# Fitting a minibinder to dihydrofolate reductase

A binder at this site must cover greasy side chains while accommodating the charged ones around them. The target, dihydrofolate reductase from Entomoplasmatales, presents a helix with both kinds, flanked by loops bearing aromatic and basic residues. All structures and binding effects here come from computation, not experiment.

Target: MIKLVWAQSMNGVIAKDNNLPWNIKEEMQHFVKTTINHDVLMGRKTWDSLYQKPLKHRKNIVLSHQKNLQLPEGVLLISDLNNFIKPYQNSSKELIVIGGREVFDLVLPYADELIVSYIKDNYVGDIYAPNINSDEWHSTSVEPHLLFDVVTYVRNS

Starting binder, 73 residues: MSDEEIVREAFEYLQSQGEPSDADVREVMRELRRYGPRVRALADQLLDRLFEAGDSQRGSLLIEYIFELDLEN

Modelled complex:
Amino acid sequence: MIKLVWAQSMNGVIAKDNNLPWNIKEEMQHFVKTTINHDVLMGRKTWDSLYQKPLKHRKNIVLSHQKNLQLPEGVLLISDLNNFIKPYQNSSKELIVIGGREVFDLVLPYADELIVSYIKDNYVGDIYAPNINSDEWHSTSVEPHLLFDVVTYVRNS
Amino acid sequence: MSDEEIVREAFEYLQSQGEPSDADVREVMRELRRYGPRVRALADQLLDRLFEAGDSQRGSLLIEYIFELDLEN
Repeated sequence: MIKLVWAQSMNGVIAKDNNLPWNIKEEMQHFVKTTINHDVLMGRKTWDSLYQKPLKHRKNIVLSHQKNLQLPEGVLLISDLNNFIKPYQNSSKELIVIGGREVFDLVLPYADELIVSYIKDNYVGDIYAPNINSDEWHSTSVEPHLLFDVVTYVRNS
Repeated sequence: MSDEEIVREAFEYLQSQGEPSDADVREVMRELRRYGPRVRALADQLLDRLFEAGDSQRGSLLIEYIFELDLEN
């Protein structure tokens, strides 16, 4: 089971200068609730952007071709995505992908679910969310909040 | 001490530190745990206080410790 998890503005922004343009308590709580006790995959830029690293109570996995990247004990460095994701394919074992855009693009063909927070405003940013193709994906739930909605997508049959 | 006084002291302690650190938030949580069943409500109030002040970095650290409390139950 492979899931992509991200938050985006109404105009599709996911980052500005390696940071979130917004500061929303409930969305941060949603992120922790969704990812805690799971295996979590991210790119190196996303890893660098974390205030707290490694993320507690999660198996942190960093995708990078940088062979000399120094990572804390317990953080797994991978460079071969296709071999790494095989145990999660057609399996109850879960992998949660948290970004960035390049890693989303690489994993999206293999993803089973997308869990997307839609922030209820437009923001200026430099990194954008992947397109969700409605020929391939449909929404199964919407969890409304004051400042964002969480939409869960599954692949079309 | 009242919940308001406890939360104010915890908040002032965190704001008196330099850069946000896990160690400082962990220390505050250790102190809050001494209040037993009140700890969850105190932590929630501290979290609100941090976000109201724009301190999302310490807020995100505290969120992690709050989920640890919930996992223990």

Mutations are always in the binder. Each variant is built on and compared with the baseline, the best design so far.

## Helices 3 and 4 against the target

Problem: F51 in helix 3 packs against target N23, I24, K25 and M28. E64 in helix 4 touches target V32 and Q52 and pairs with R58. M29 has no steady contact. Would you expect M29->I, F51->Y and E64->D to loosen the binder's hold?

Solution: No, the predicted hold is about the same, and the baseline stays. The tyrosine loses target M28, but the aspartate keeps the R58 salt bridge and hydrogen-bonds to Q52. Retaining a ring and an acid probably preserves the essentials.

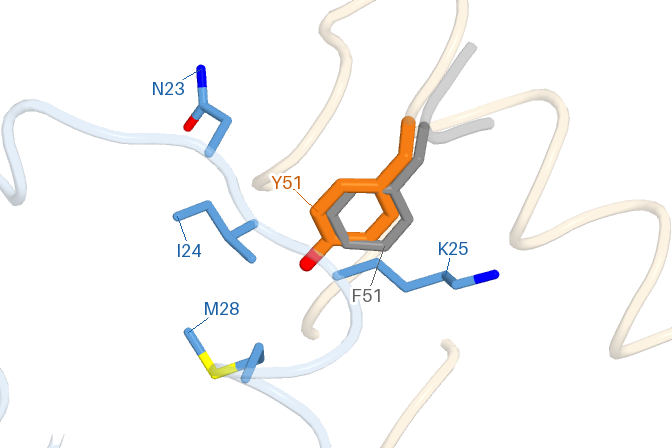
F51->Y beside target N23, I24, K25 and M28, with the old side chain gray, the new one orange and target residues blue. Here and below, any dashes link polar atoms that lie close in one sampled model; the description keeps to bonds found in a majority of the models.

Problem: In helix 3, L47 packs on target K25 and D48 forms a salt bridge with it, while E64 pairs with target R58. Do L47->V, D48->E and E64->A impair binding?

Solution: Yes, predicted binding is severely impaired, with no reliable docking. Alanine cannot pair with arginine, a plausible cause, though the helix 3 mutations may contribute.

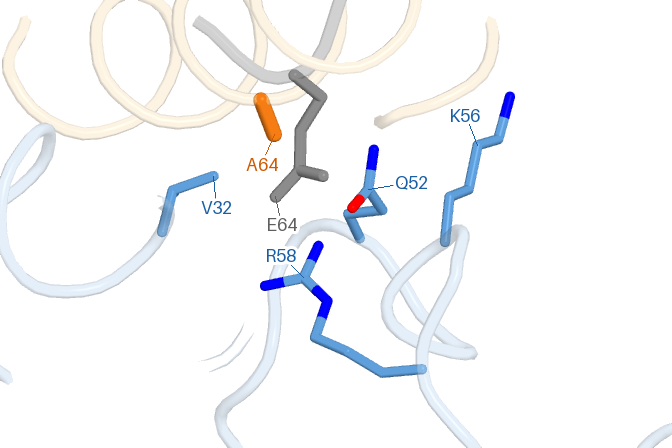
E64->A with target V32, Q52, K56 and R58.

Problem: Y13 in helix 1 makes no steady contact, and S60 in helix 4 only grazes target M28 and Y51. Is there any binding penalty from Y13->F and S60->M?

Solution: None; the prediction is a bonus, and this becomes the baseline. M60 packs on target M28, F31 and V32, probably filling hydrophobic space that serine leaves empty. F13 makes no steady contact, though an indirect effect is possible. Binder Y65 and E68 gain polar contacts with target K56, and the P20 backbone hydrogen-bonds to target Q52.

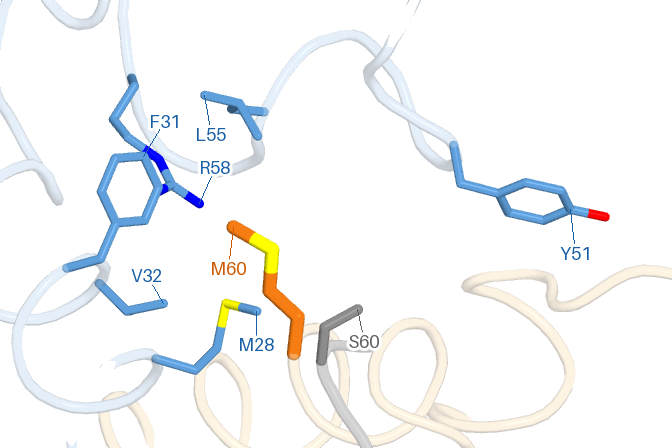
S60->M among target M28, F31, V32 and Y51.

Problem: Loop residue S21 brushes target Q52. In helix 4, S56 brushes target N23 and Q57 packs on target Y51. Are S21->N, S56->Y and Q57->M together affinity-enhancing, affinity-reducing or affinity-neutral?

Solution: Roughly affinity-neutral in the model, so they are dropped. The tyrosine hydrogen-bonds to target N19 and the L20 backbone, and the methionine adds target L50. Losses by binder P20, M60 and L61 may offset these gains.

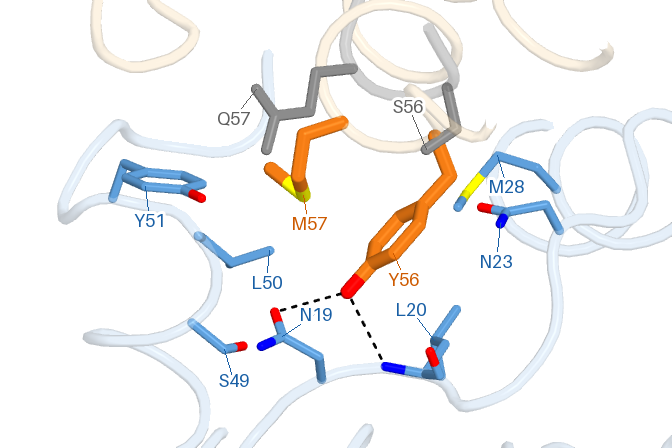
S56->Y and Q57->M near target N19, L20, M28, L50 and Y51.

Problem: D22 in helix 2 pairs with target K56, Q57 touches target Y51, and M60 covers target M28, F31 and V32. Do D22->I, Q57->M and M60->Q improve complementarity?

Solution: No, predicted binding worsens sharply. I22 forfeits the salt bridge, and Q60 loses target F31 and V32. Removing a charge partner and putting an amide into a greasy patch could both hurt.

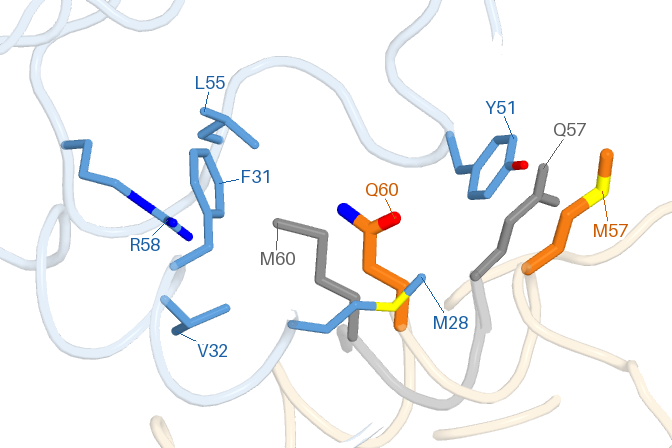
M60->Q and Q57->M with target M28, F31, V32 and Y51.

## The target's basic loop and its neighbours

Problem: Loop residue P20 contacts target Y51 and Q52. E64 pairs with target R58, and E68 in helix 4 with target K56, also hydrogen-bonding to H57. Which binds more strongly, the baseline or a variant with P20->Q, E64->K and E68->D?

Solution: The baseline, by a wide predicted margin. The variant finds no dependable pose. Lysine facing target R58 suggests charge repulsion, although no mutation is tested alone.

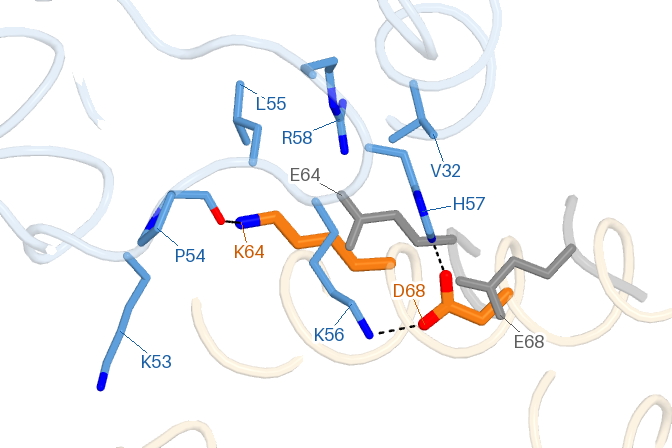
E64->K and E68->D beside target K56, H57 and R58.

Problem: D48 pairs with target K25, Q57 touches target Y51, and F67 in helix 4 rests on target K33 and I36. Would you expect D48->V, Q57->N and F67->I to loosen the hold?

Solution: Yes, the modelled hold loosens greatly. N57 and I67 retain their predecessors' partners, but V48 hardly reaches target K25. The missing salt bridge is the likeliest cause.

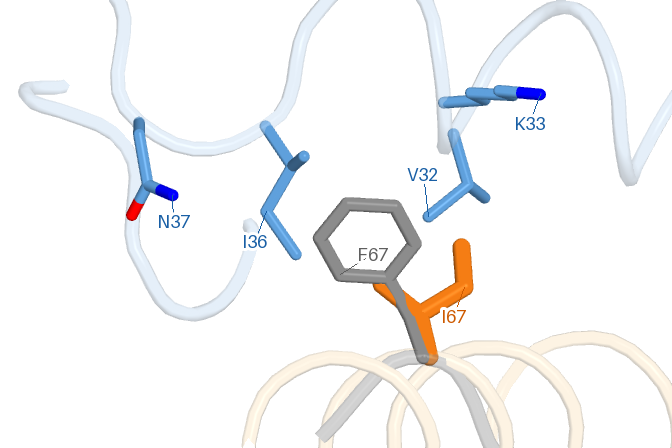
F67->I against target V32, K33, I36 and N37.

Problem: M1, at the binder's tip, has no steady contact, whereas E68 engages target K56 and H57. Do M1->P and E68->A impair binding?

Solution: Yes, predicted binding is impaired. A68 only skims target H57, and binder Y65 loses its hydrogen bond to target K56. Alanine seems too short for this loop.

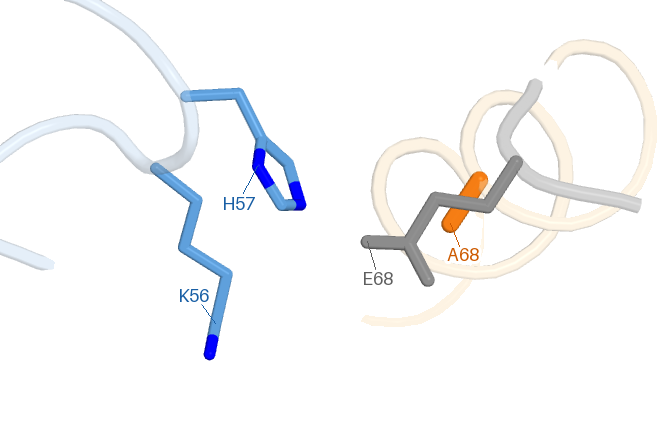
E68->A next to target K56 and H57.

Problem: Loop residue G54 grazes target N23, Q57 touches target Y51, and Y65 in helix 4 hydrogen-bonds to target K56. Is there any penalty from G54->Y, Q57->I and Y65->D?

Solution: Yes, a heavy predicted penalty. The binder shifts: I57 meets target S49 and L50, and D65 pairs with target K56. Binder D22 trades target K56 for K53, and L47 leaves target K25. The new contacts apparently cannot compensate for the displacement.

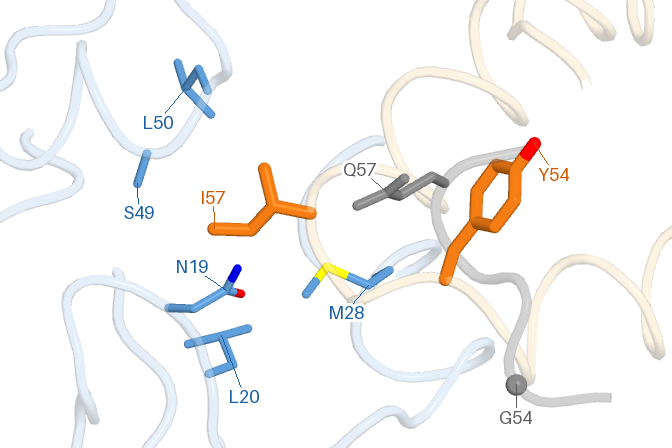
Q57->I and G54->Y near target N19, L20, S49 and L50, with the old binder laid onto the new pose.

Problem: Q57 lies on target Y51, and E68 engages target K56 and H57. How would you categorise Q57->N with E68->A?

Solution: Affinity-reducing, by prediction. N57 keeps target Y51, but A68 has no steady partner, and binder P20 and Y65 lose hydrogen bonds. Both variants with E68->A fall behind, which implicates that truncation.

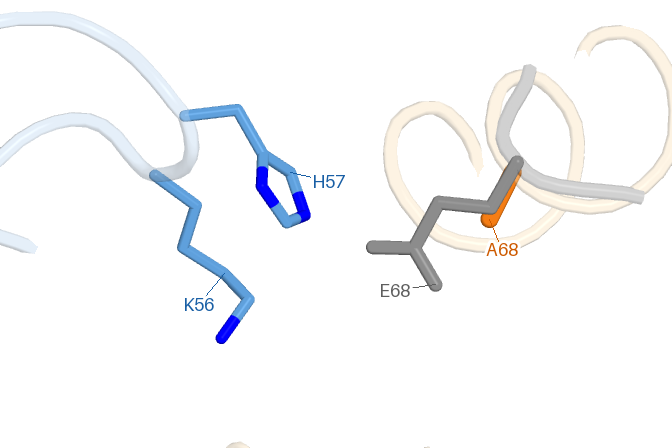
E68->A with target K56 and H57.

Problem: M1 has no steady partner, Q57 touches target Y51, and F67 rests on target K33 and I36. Do M1->P, Q57->N and F67->G improve complementarity?

Solution: Yes, predicted binding improves, and all three enter the baseline. G67 makes little contact, but binder L71 reaches target I36, and M60 and L61 settle on target Y51, with M60 leaving F31 and V32. Removing the ring may let helix 4 reseat, though the credit cannot be assigned.

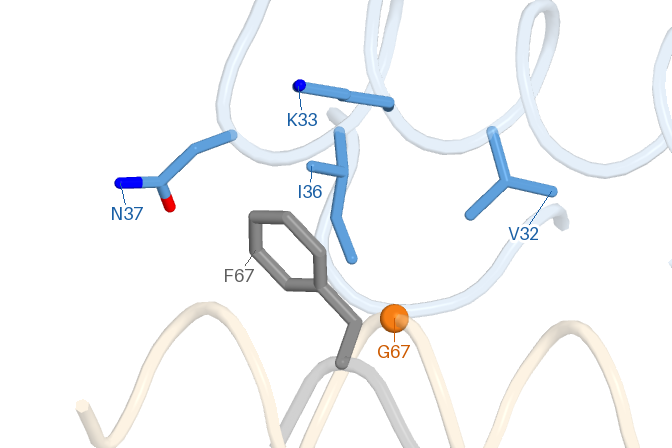
F67->G beside target V32, K33, I36 and N37.

Problem: L47 packs on target K25 and Q29, L61 in helix 4 on target Y51 and Q52, and E68 hydrogen-bonds to target H57. How does a variant with L47->D, L61->H and E68->D rank against the baseline?

Solution: The baseline is predicted to bind far more strongly. The variant has no credible pose, perhaps because polar groups replace two packing leucines.

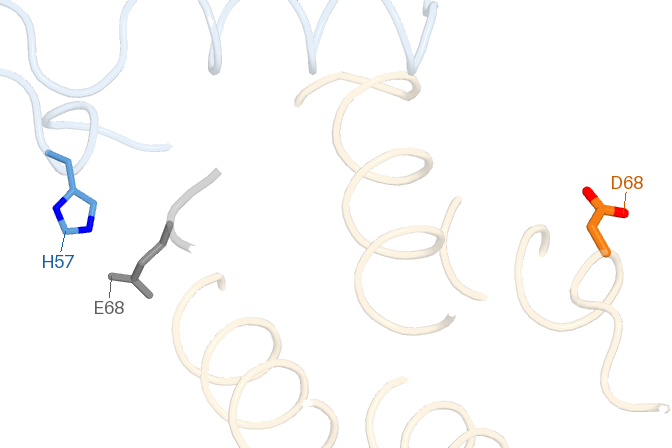
E68->D near target H57, with the variant laid onto the earlier design's pose.

Problem: P20 grazes target Y51, N57 packs on it, and E68 hydrogen-bonds to target H57. Would you expect P20->M, N57->V and E68->Q to loosen the hold?

Solution: Yes, the predicted hold is much looser. Q68 touches target H57 without the hydrogen bond, M20 has no steady contact, and binder L61 loses target Y51, which V57 keeps. These modest changes do not fully explain the drop.

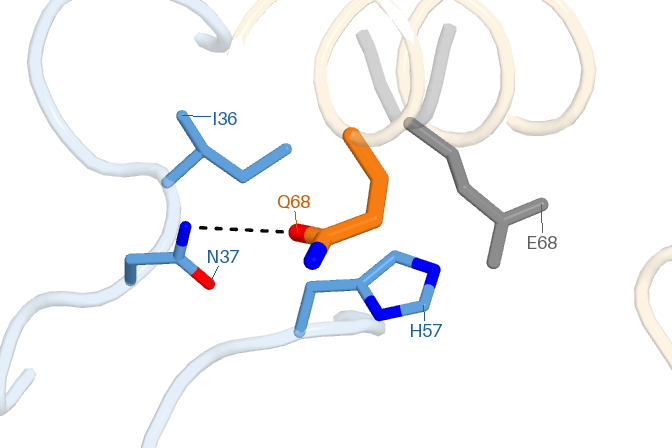
E68->Q with target I36, N37 and H57.

## Packing around target K25 and Y51

Problem: F51 packs on target N23, K25 and M28, L61 on target Y51 and Q52, and E68 hydrogen-bonds to target H57. Do F51->W, L61->M and E68->I impair binding?

Solution: No, they improve predicted binding and join the baseline. W51 covers target N23 and K25, M61 keeps leucine's partners, and I68 packs on target K56 and H57. Nonpolar contact with the lysine's carbon chain may replace the hydrogen bond, but no mutation is isolated.

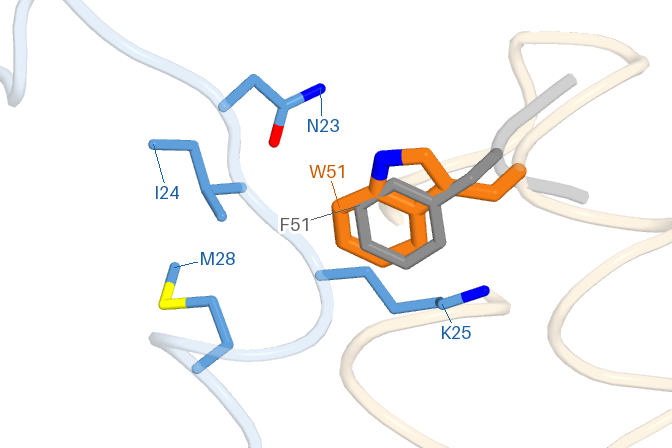
F51->W against target N23, I24, K25 and M28.

Problem: W51 covers target N23 and K25, N57 touches target Y51, and I68 packs on target K56 and H57. Is there any penalty from W51->F, N57->Q and I68->E?

Solution: Yes, a large computed penalty. The phenylalanine regains target M28 and the glutamate its hydrogen bond to H57, but packing on K56 goes, and binder M61 loses target Y51. Restoring individual contacts seems to matter less than the combined fit.

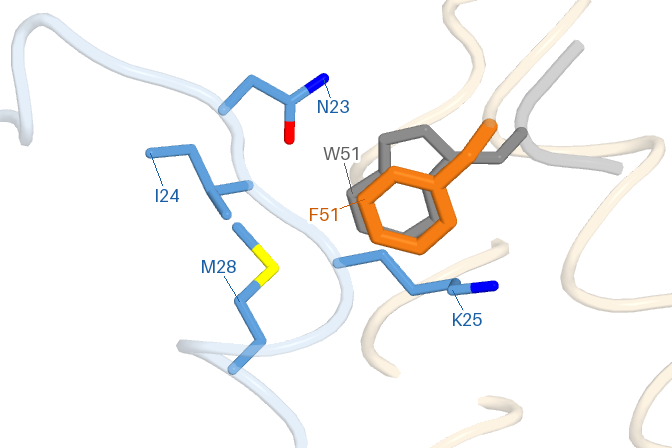
W51->F beside target N23, I24, K25 and M28.

Problem: D48 pairs with target K25, N57 touches target Y51, and I63 in helix 4 packs on target M28, Q29 and V32. How would you categorise D48->E, N57->M and I63->N?

Solution: Strongly affinity-reducing in the model, with no trustworthy pose. Burying an amide against the target's greasy helix is a likely cost. D48->E also appears in an earlier undocked variant, so it remains suspect.

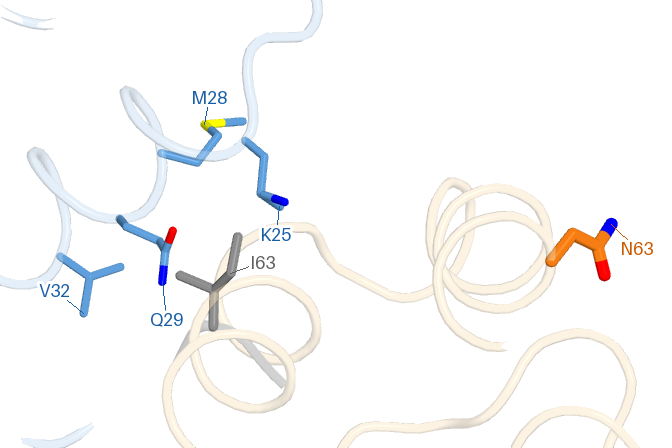
I63->N with target K25, M28, Q29 and V32, the variant laid onto the earlier design's pose.

Problem: L47 packs on target K25 and Q29, S56 brushes target N23, and Y65 packs on target K56. Do L47->I, S56->Q and Y65->H improve complementarity?

Solution: No, predicted binding worsens greatly. Q56 packs on target N23, but I47 loses Q29, and both H65 and binder I68 lose K56. Weaker packing at both ends of the site probably outweighs the gain.

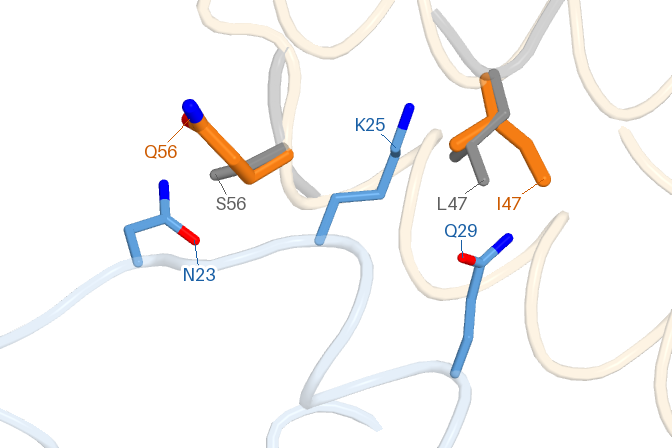
L47->I and S56->Q near target N23, K25 and Q29.

## What the target wants

The best design carries M1->P, Y13->F, F51->W, Q57->N, S60->M, L61->M, F67->G and E68->I. It is predicted to bind far better than the start, with a confidently modelled interface.

Final binder: PSDEEIVREAFEFLQSQGEPSDADVREVMRELRRYGPRVRALADQLLDRLWEAGDSNRGMMLIEYIGILDLEN

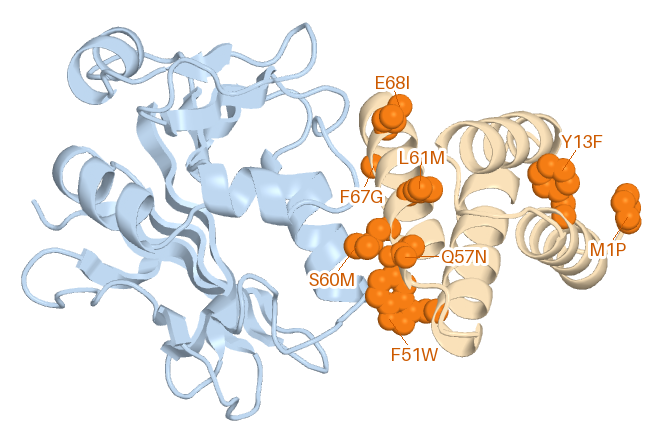
The final complex, with the target pale blue, the binder pale orange and side chains differing from the start as orange spheres.

The predictions favor acids at binder positions 22, 48 and 64, facing target K56, K25 and R58. They favor leucine at 47 and a large aromatic at 51, both against target K25, and isoleucine at 63 against the target's helix.

Along helix 4, the preferred combination puts N57, M60 and M61 on target Y51, Y65 and I68 on target K56, and L71 on target I36 and N37, with glycine at 67.

Because mutations come in groups, the cautions are inferences: avoid removing or reversing the three acids, putting polar residues at 47, 61 or 63 or glutamine at 60, replacing Y65 with smaller polar residues, or trimming position 68 to alanine.